Client: This site mixes a proline-rich loop with a helix bearing both greasy and acidic side chains. How does a small helical binder suit both? The target is a GNAT superfamily N-acetyltransferase from Actinomycetes, and the binder is an 81-residue minibinder.

Target sequence: MTETDWAGKIRDAREGDVPAVVALYADDPLGRAREQAAEPLPASYWIAFEAIRADPRHRLVVLDDGEIAATLQLSFLPHLVRAGTERAQIEAVRVASHRRGTGLGRALLGWAVEEARQRGCGLVQLTTDAGRPDAHRAYEALGFTATHVGMKLELDPAARHAAL

Starting binder: MLTREERERRELAEYIERLEAYLEDALRLAEIHFRRAARAENGGDARLAERLDRYVRVAERVAREYEVMLREAREEAARRS

Predicted starting complex, target first:
């Protein structure tokens, strides 16, 4: 299946998709296939979905070809720098483990880049786990260059554990 | 070694415990966002207050769904005892 074949299957997530998207997040890349219980999710997922749904600068996106096979989150960030250039940011890219190697991830990323271009964003940015060299190669094939270091500071880990 | 019936009762009990924990968490999140919404309103930030009120409503809806599921699961557990 080519990238054009999948473009028509990419859409914004609906509330009913949330359990399937969370299952993609929980999918183990080391091949531990397990059914992610669609019942019931912690309320924090539903609050996060409402926050995304209500803000047009955030999109939770899925590839749906009869199953939710891939997902990403696409955000639009206004900036004053560079003469007011808006940027797109891609986060939380996941492809179902049984669908990897089929071009779904590249198709979804290419779709996101085109969405940002049509919106008039000046650039698209993402961070990737340093331990994922195959993901890095996929991004380079789409024209990304690794010009910056991603840095994270955890702020309140005990409160986040309590929400789960 | 568990029989099929014993395994099913154990799984139902685990499901009930998970629902109880998730209900408690949903109610806690509703209270947290309610308090934040009140502070935002007192500080004159009506947009933030409205956003946080939406989160309260989501948490309350999810809690009501858990209460229904929990009631049904407890009734099923009683039937199997």
């Amino acid at each position: 299946m080519t990238e054009t074949d999948w473009a028509g299957k990419i859409r914004d997530a609906r509330e009913g998709d949330v359990p399937a998207v969370v299952a993609l997040y929980a999918d183990d890349p080391l091949g531990r296939a397990r059914e992610q219980a669609a019942e019931p999710l912690p309320a924090s997922y539903w609050i996060a979905f409402e926050a995304i749904r209500a803000d047009p600068r955030h999109r939770l996106v899925v590839l749906d070809d009869g199953e939710i096979a891939a997902t990403l989150q696409l955000s639009f960030l206004p900036h004053l720098v560079r003469a007011g250039t808006e940027r797109a940011q891609i986060e939380a890219v996941r492809v179902a483990s049984h669908r990897r190697g089929t071009g779904l991830g590249r198709a979804l990323l290419g779709w996101a880049v085109e969405e940002a271009r049509q919106r008039g964003c000046g650039l698209v940015q993402l961070t990737t786990d340093a331990g994922r060299p195959d993901a890095h190669r996929a991004y380079e094939a789409l024209g990304f260059t690794a010009t910056h270091v991603g840095m994270k500071l955890e702020l309140d880990p005990a409160a986040r554990h309590a929400a789960l | 070694m568990l029989t099929r019936e014993e395994r099913e009762r154990r799984e139902l009990a685990e499901y009930i415990e998970r629902l109880e924990a998730y209900l408690e968490d949903a109610l806690r999140l509703a209270e947290i966002h309610f308090r934040r919404a009140a502070r935002a309103e007192n500080g004159g930030d009506a947009r933030l207050a409205e956003r946080l009120d939406r989160y309260v409503r989501v948490a309350e809806r999810v809690a009501r769904e858990y209460e229904v599921m929990l009631r049904e699961a407890r009734e099923e557990a009683a039937r199997r005892s």

Consultant: We can take it swap by swap, comparing each round with the reference, the best design so far. Every structure and effect here comes from a model's prediction, not a measurement.

Client: Binder Leu29, in helix 1, rests on target Ser44 and Ile47. Binder Tyr55, in helix 2, lies against target Ile47, Glu50 and Ala51. Does swapping Leu29 to Ser and Tyr55 to Glu leave binding unchanged?

Consultant: No, predicted binding goes down, and the model cannot place the binder reliably. Both swaps probably strip nonpolar cover from Ile47, and the new acid may repel Glu50, but their effects can't be separated.

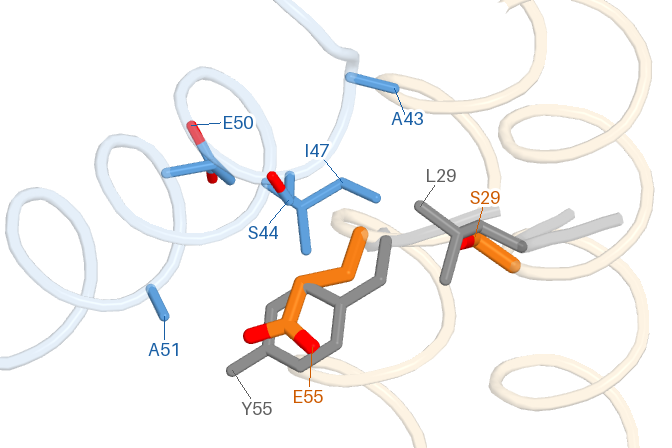
Leu29 to Ser and Tyr55 to Glu near target Ser44, Ile47, Glu50 and Ala51, with old side chains gray, new ones orange and target residues blue. Throughout, dashed lines are the polar contacts of just the one model drawn; the text goes by what most predictions agree on, which may be fewer bonds.

Client: Binder Tyr22, in helix 1, sits against the target loop at Pro40, Leu41 and Pro42. Does Tyr22 to Val improve binding, or is it a liability?

Consultant: It improves predicted binding and becomes the reference. Val22 keeps both prolines, while binder Tyr15 now reaches Pro40 and binder Tyr66 gains a hydrogen bond to target Trp46. The smaller side chain may let its neighbors settle closer.

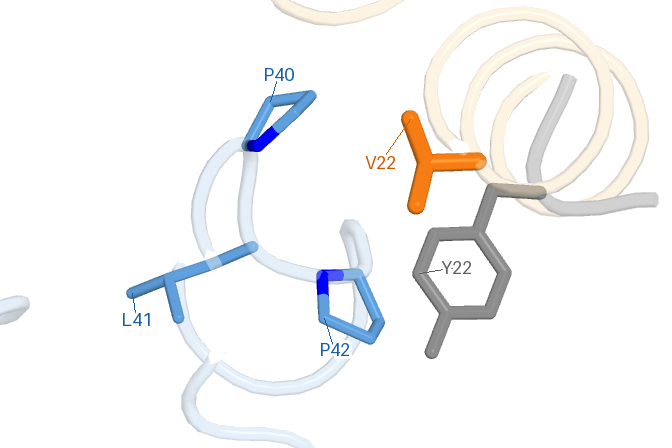
Tyr22 to Val beside target Pro40, Leu41 and Pro42.

Client: Binder His33, in helix 1, only grazes target Ile47. Tell me what His33 to Trp does to affinity.

Consultant: It lowers predicted affinity. The tryptophan leans on Ala162 and Leu164 at the target's tail. Those new contacts don't explain the loss.

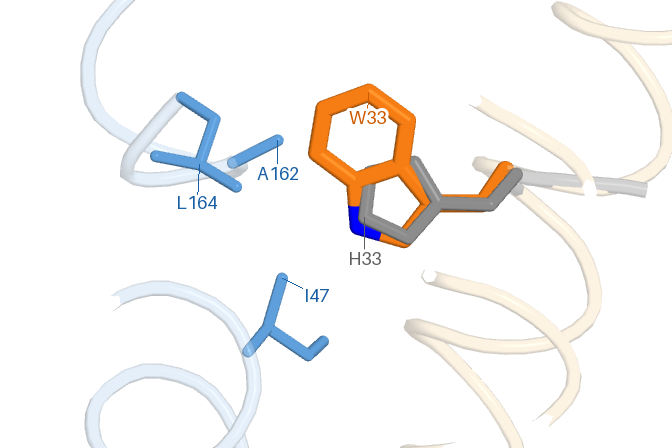
His33 to Trp with target Ile47, Ala162 and Leu164.

Client: Binder Val58, in helix 2, nestles against target Trp46, Ile47 and Glu50. Does Val58 to His leave binding unchanged?

Consultant: No, computed binding drops sharply, and no dependable arrangement emerges. A larger, polar ring probably fits badly where a compact nonpolar group meets the target helix.

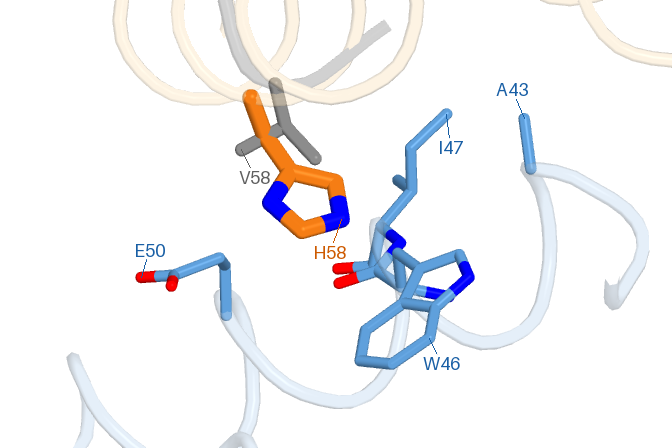
Val58 to His among target Ala43, Trp46, Ile47 and Glu50.

Client: Binder Ile32, in helix 1, has no lasting target contact, while binder Arg61, in helix 2, forms a salt bridge with target Glu15. Does Ile32 to Ala with Arg61 to Tyr help, or is it a liability?

Consultant: It's a large predicted liability. Neither new residue holds on to the target. Tyrosine has no positive charge for Glu15, so the lost bridge is a likely cause, though Ala32 could contribute.

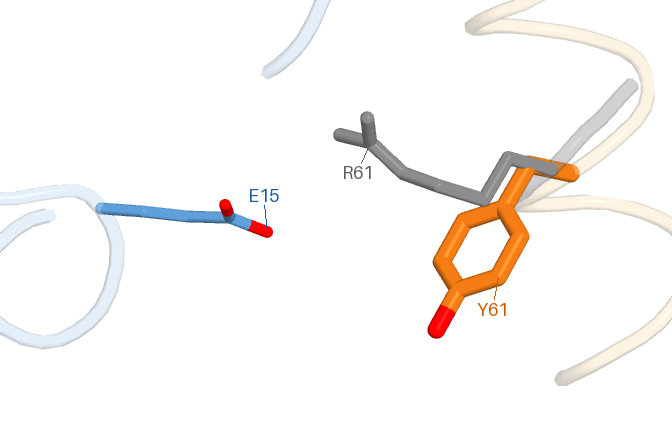
Arg61 to Tyr near target Glu15.

Client: Binder Tyr66, in helix 2, touches target Pro40 and hydrogen-bonds to Trp46 and the Leu41 backbone. Tell me what Tyr66 to Phe does to affinity.

Consultant: It lowers expected affinity greatly, leaving the binder's placement uncertain. Phenylalanine keeps the ring and lacks only the hydroxyl, which suggests that those hydrogen bonds anchor the binder.

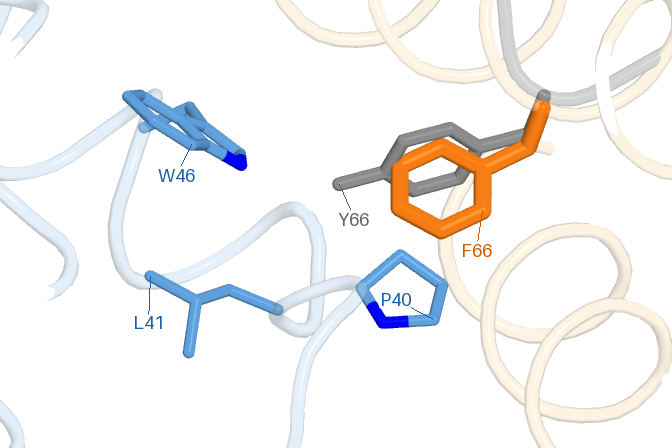
Tyr66 to Phe, laid onto the reference's pose, with target Pro40, Leu41 and Trp46.

Client: Binder Arg36, in helix 1, rests on target Leu164. Binder Arg54, in helix 2, just brushes target Glu50 and Ala54 in this reference. Is binding unchanged by Arg36 to Gln with Arg54 to Trp?

Consultant: No, modelled binding falls steeply. Gln36 lets go of the target, while Trp54 lies against Glu50, Ala51 and Ala54. Removing two positive charges may hurt against an acidic surface, especially as Arg54 pairs with Glu50 in the starting design, but neither swap is isolated.

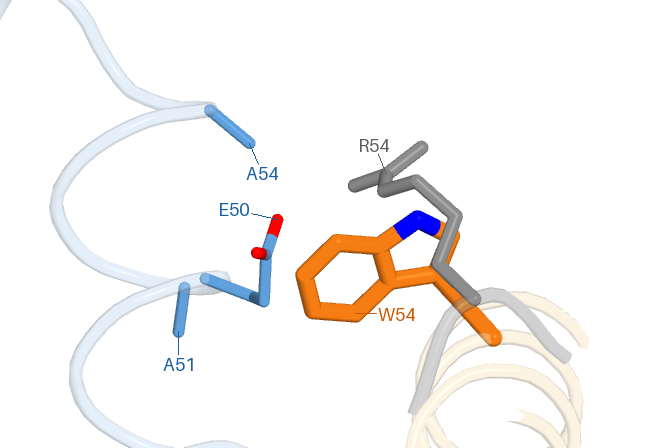
Arg54 to Trp beside target Glu50, Ala51 and Ala54.

Client: Binder Arg35, in helix 1, makes no persistent contact with the target. Is Arg35 to Gln an improvement or a liability?

Consultant: Neither; it's about neutral in the prediction, so the reference stays. Gln35 is likewise unengaged, and this particular charge seems dispensable.

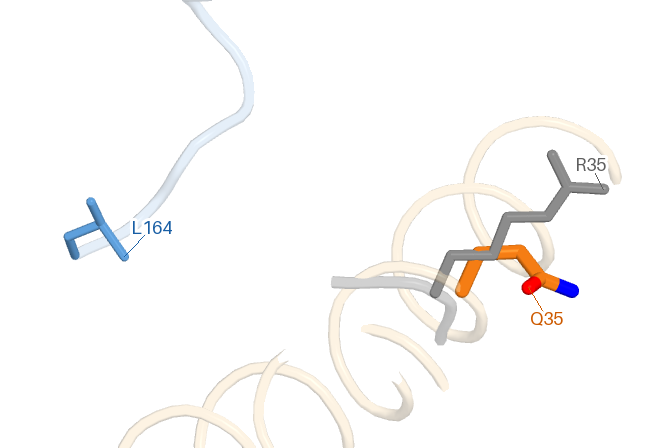
Arg35 to Gln with target Leu164.

Client: Binder Arg39, in helix 1, has no regular target partner, and Val58 sits on target Trp46, Ile47 and Glu50. Tell me what Arg39 to Lys with Val58 to Trp does to affinity.

Consultant: The pair lowers predicted affinity severely, and the model finds no convincing complex. Lysine preserves the charge, so I suspect Trp58 is too bulky, as histidine may be, though the pairing leaves that unproven.

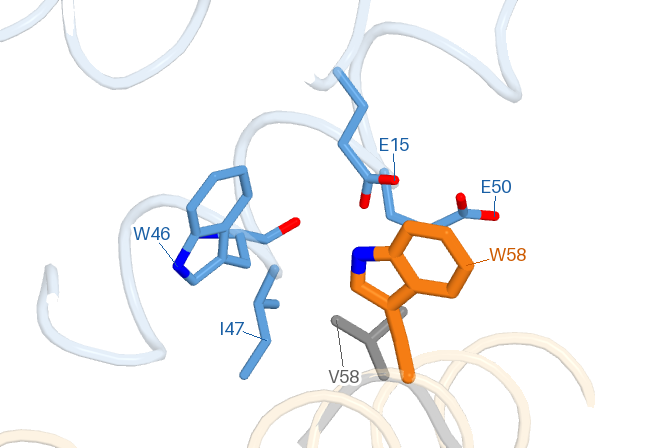
Val58 to Trp, laid onto the reference's pose, with target Glu15, Trp46, Ile47 and Glu50.

Client: Take that unpartnered Arg39 alone. Does Arg39 to Leu leave binding unchanged?

Consultant: Yes, computed binding is essentially unchanged, and the reference stands. Leu39 also stays clear of the target. Tolerance of so different a side chain adds to the suspicion of Trp58 in the previous round.

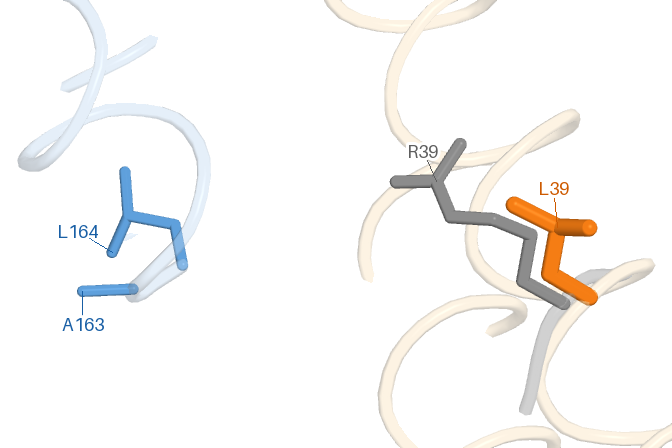
Arg39 to Leu with target Ala163 and Leu164.

Client: Now combine Arg39 to Gln, at that same free position, with Arg61 to Tyr, where the arginine pairs with target Glu15. Improvement or liability?

Consultant: A major liability, by prediction. Neither new residue engages the target, the binder shifts, and its Tyr15 comes off Pro40. Both rounds containing Tyr61 fare badly and position 39 accepts leucine, which points to the missing salt bridge, although Tyr61 never appears alone.

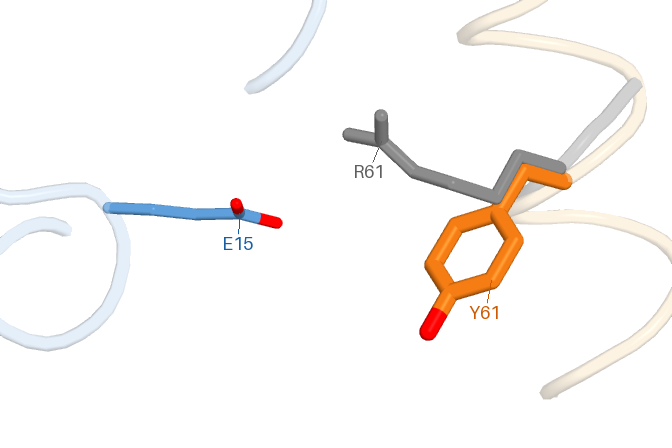
Arg61 to Tyr alongside target Glu15.

Client: Binder Ala26, in helix 1, makes glancing contact with target Ala43. Tell me what Ala26 to Gly does to affinity.

Consultant: It leaves expected affinity about the same, and isn't carried forward. Gly26 still skims Ala43. Binder Leu29 and Val62 lose their contacts with Ala43, while binder Ile32 picks up target His161, so small changes may cancel out.

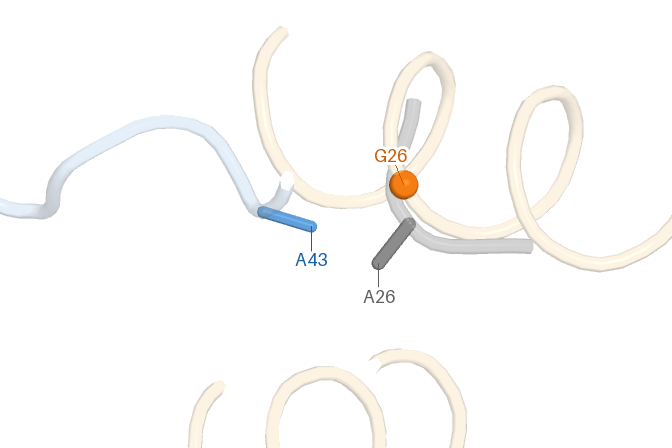
Ala26 to Gly next to target Ala43.

Client: Binder Asp25, in helix 1, scarcely reaches target Pro42 and Ala43, and binder Leu52, in helix 2, has no stable target contact. Does Asp25 to Glu with Leu52 to His leave binding unchanged?

Consultant: No, predicted binding goes up, and both swaps enter the reference. Glu25 lies against Pro42 and Ala43 and hydrogen-bonds to the backbone of Ala43 and Ser44. His52 only grazes target Leu164, and binder Arg54 now leans on Glu50. Glutamate's extra carbon plausibly brings its carboxylate to the backbone NH groups at the start of the target helix, though His52 may share the credit.

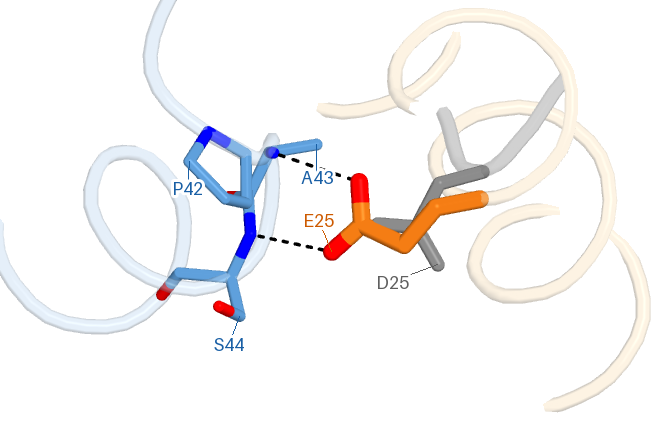
Asp25 to Glu beside target Pro42, Ala43 and Ser44.

Client: Binder Leu19, in helix 1, rests on target Pro40. Does Leu19 to Val improve binding, or is it a liability?

Consultant: It improves modelled binding, giving a new reference. Val19 still meets Pro40, while binder Arg18 loses a hydrogen bond to the backbone of target Glu39. A shorter side chain may suit the proline, but the contacts don't account for the gain.

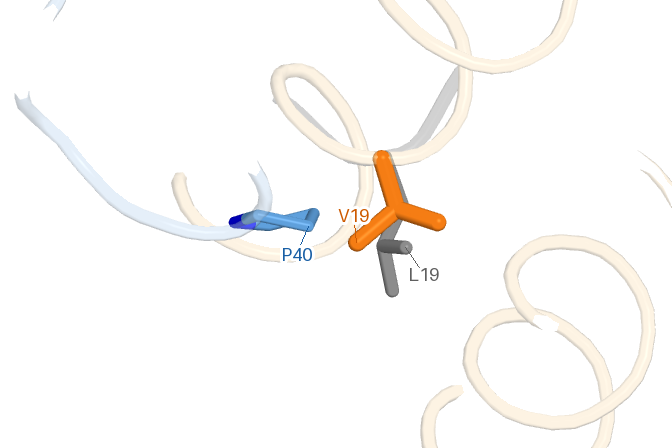
Leu19 to Val against target Pro40.

Client: Binder Ile32, in helix 1, has no consistent target contact in this reference. Tell me what Ile32 to Glu does to affinity.

Consultant: It leaves predicted affinity roughly unchanged, so Ile32 stays. Glu32 finds no partner either. The position seems tolerant, which fits Tyr61 being the main trouble in its round with Ala32.

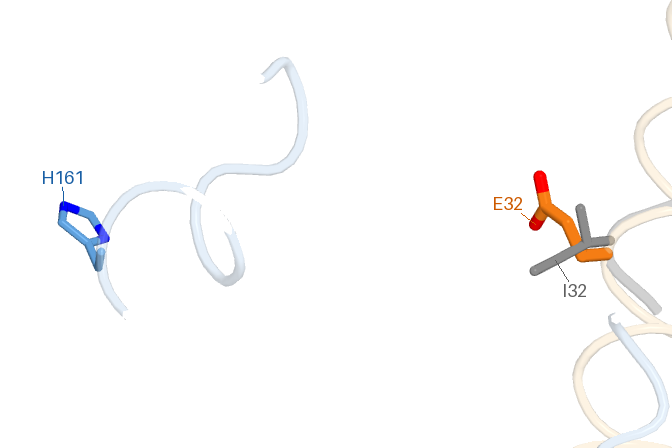
Ile32 to Glu with target His161.

Client: Which design comes out best overall?

Consultant: The one carrying Leu19 to Val, Tyr22 to Val, Asp25 to Glu and Leu52 to His. Its predicted binding is far better than the starting design's, and its interface is modelled with confidence.

Final binder: MLTREERERRELAEYIERVEAVLEEALRLAEIHFRRAARAENGGDARLAERHDRYVRVAERVAREYEVMLREAREEAARRS

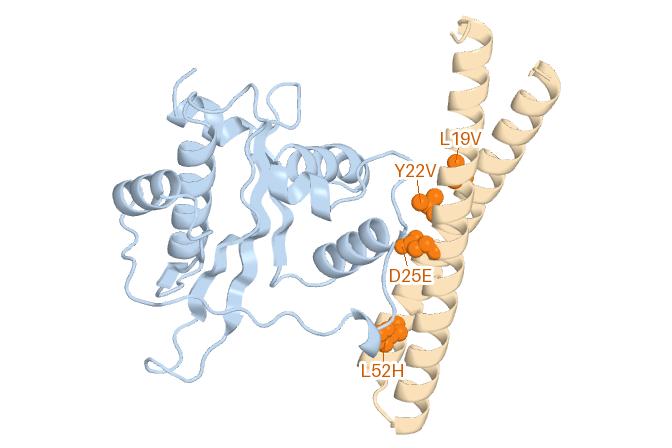
The whole final complex, with the target pale blue, the binder pale orange and the side chains that differ from the start as orange spheres.

Client: So what does this target want from a binder?

Consultant: At the target's Pro40 to Pro42 loop, the predictions favor compact valines at binder positions 19 and 22, with Met69 also on Pro40. They strongly favor tyrosine at 66, whose hydroxyl can bond to Trp46 and the Leu41 backbone. Glutamate at 25, seen only together with His52, reaches the backbone of Ala43 and Ser44.

On the target helix, they favor nonpolar cover for Ala43, Trp46 and Ile47, supplied by binder Leu29, Tyr55, Val58 and Val62, with position 58 kept small. At the edges, they favor binder Arg61 facing Glu15 and, less certainly, Arg54 facing Glu50. Binder positions 32, 35 and 39 look permissive. They weigh against bulky rings at 33 or 58, making 29 and 55 polar together, trading those two arginines for aromatics, and removing the hydroxyl of Tyr66.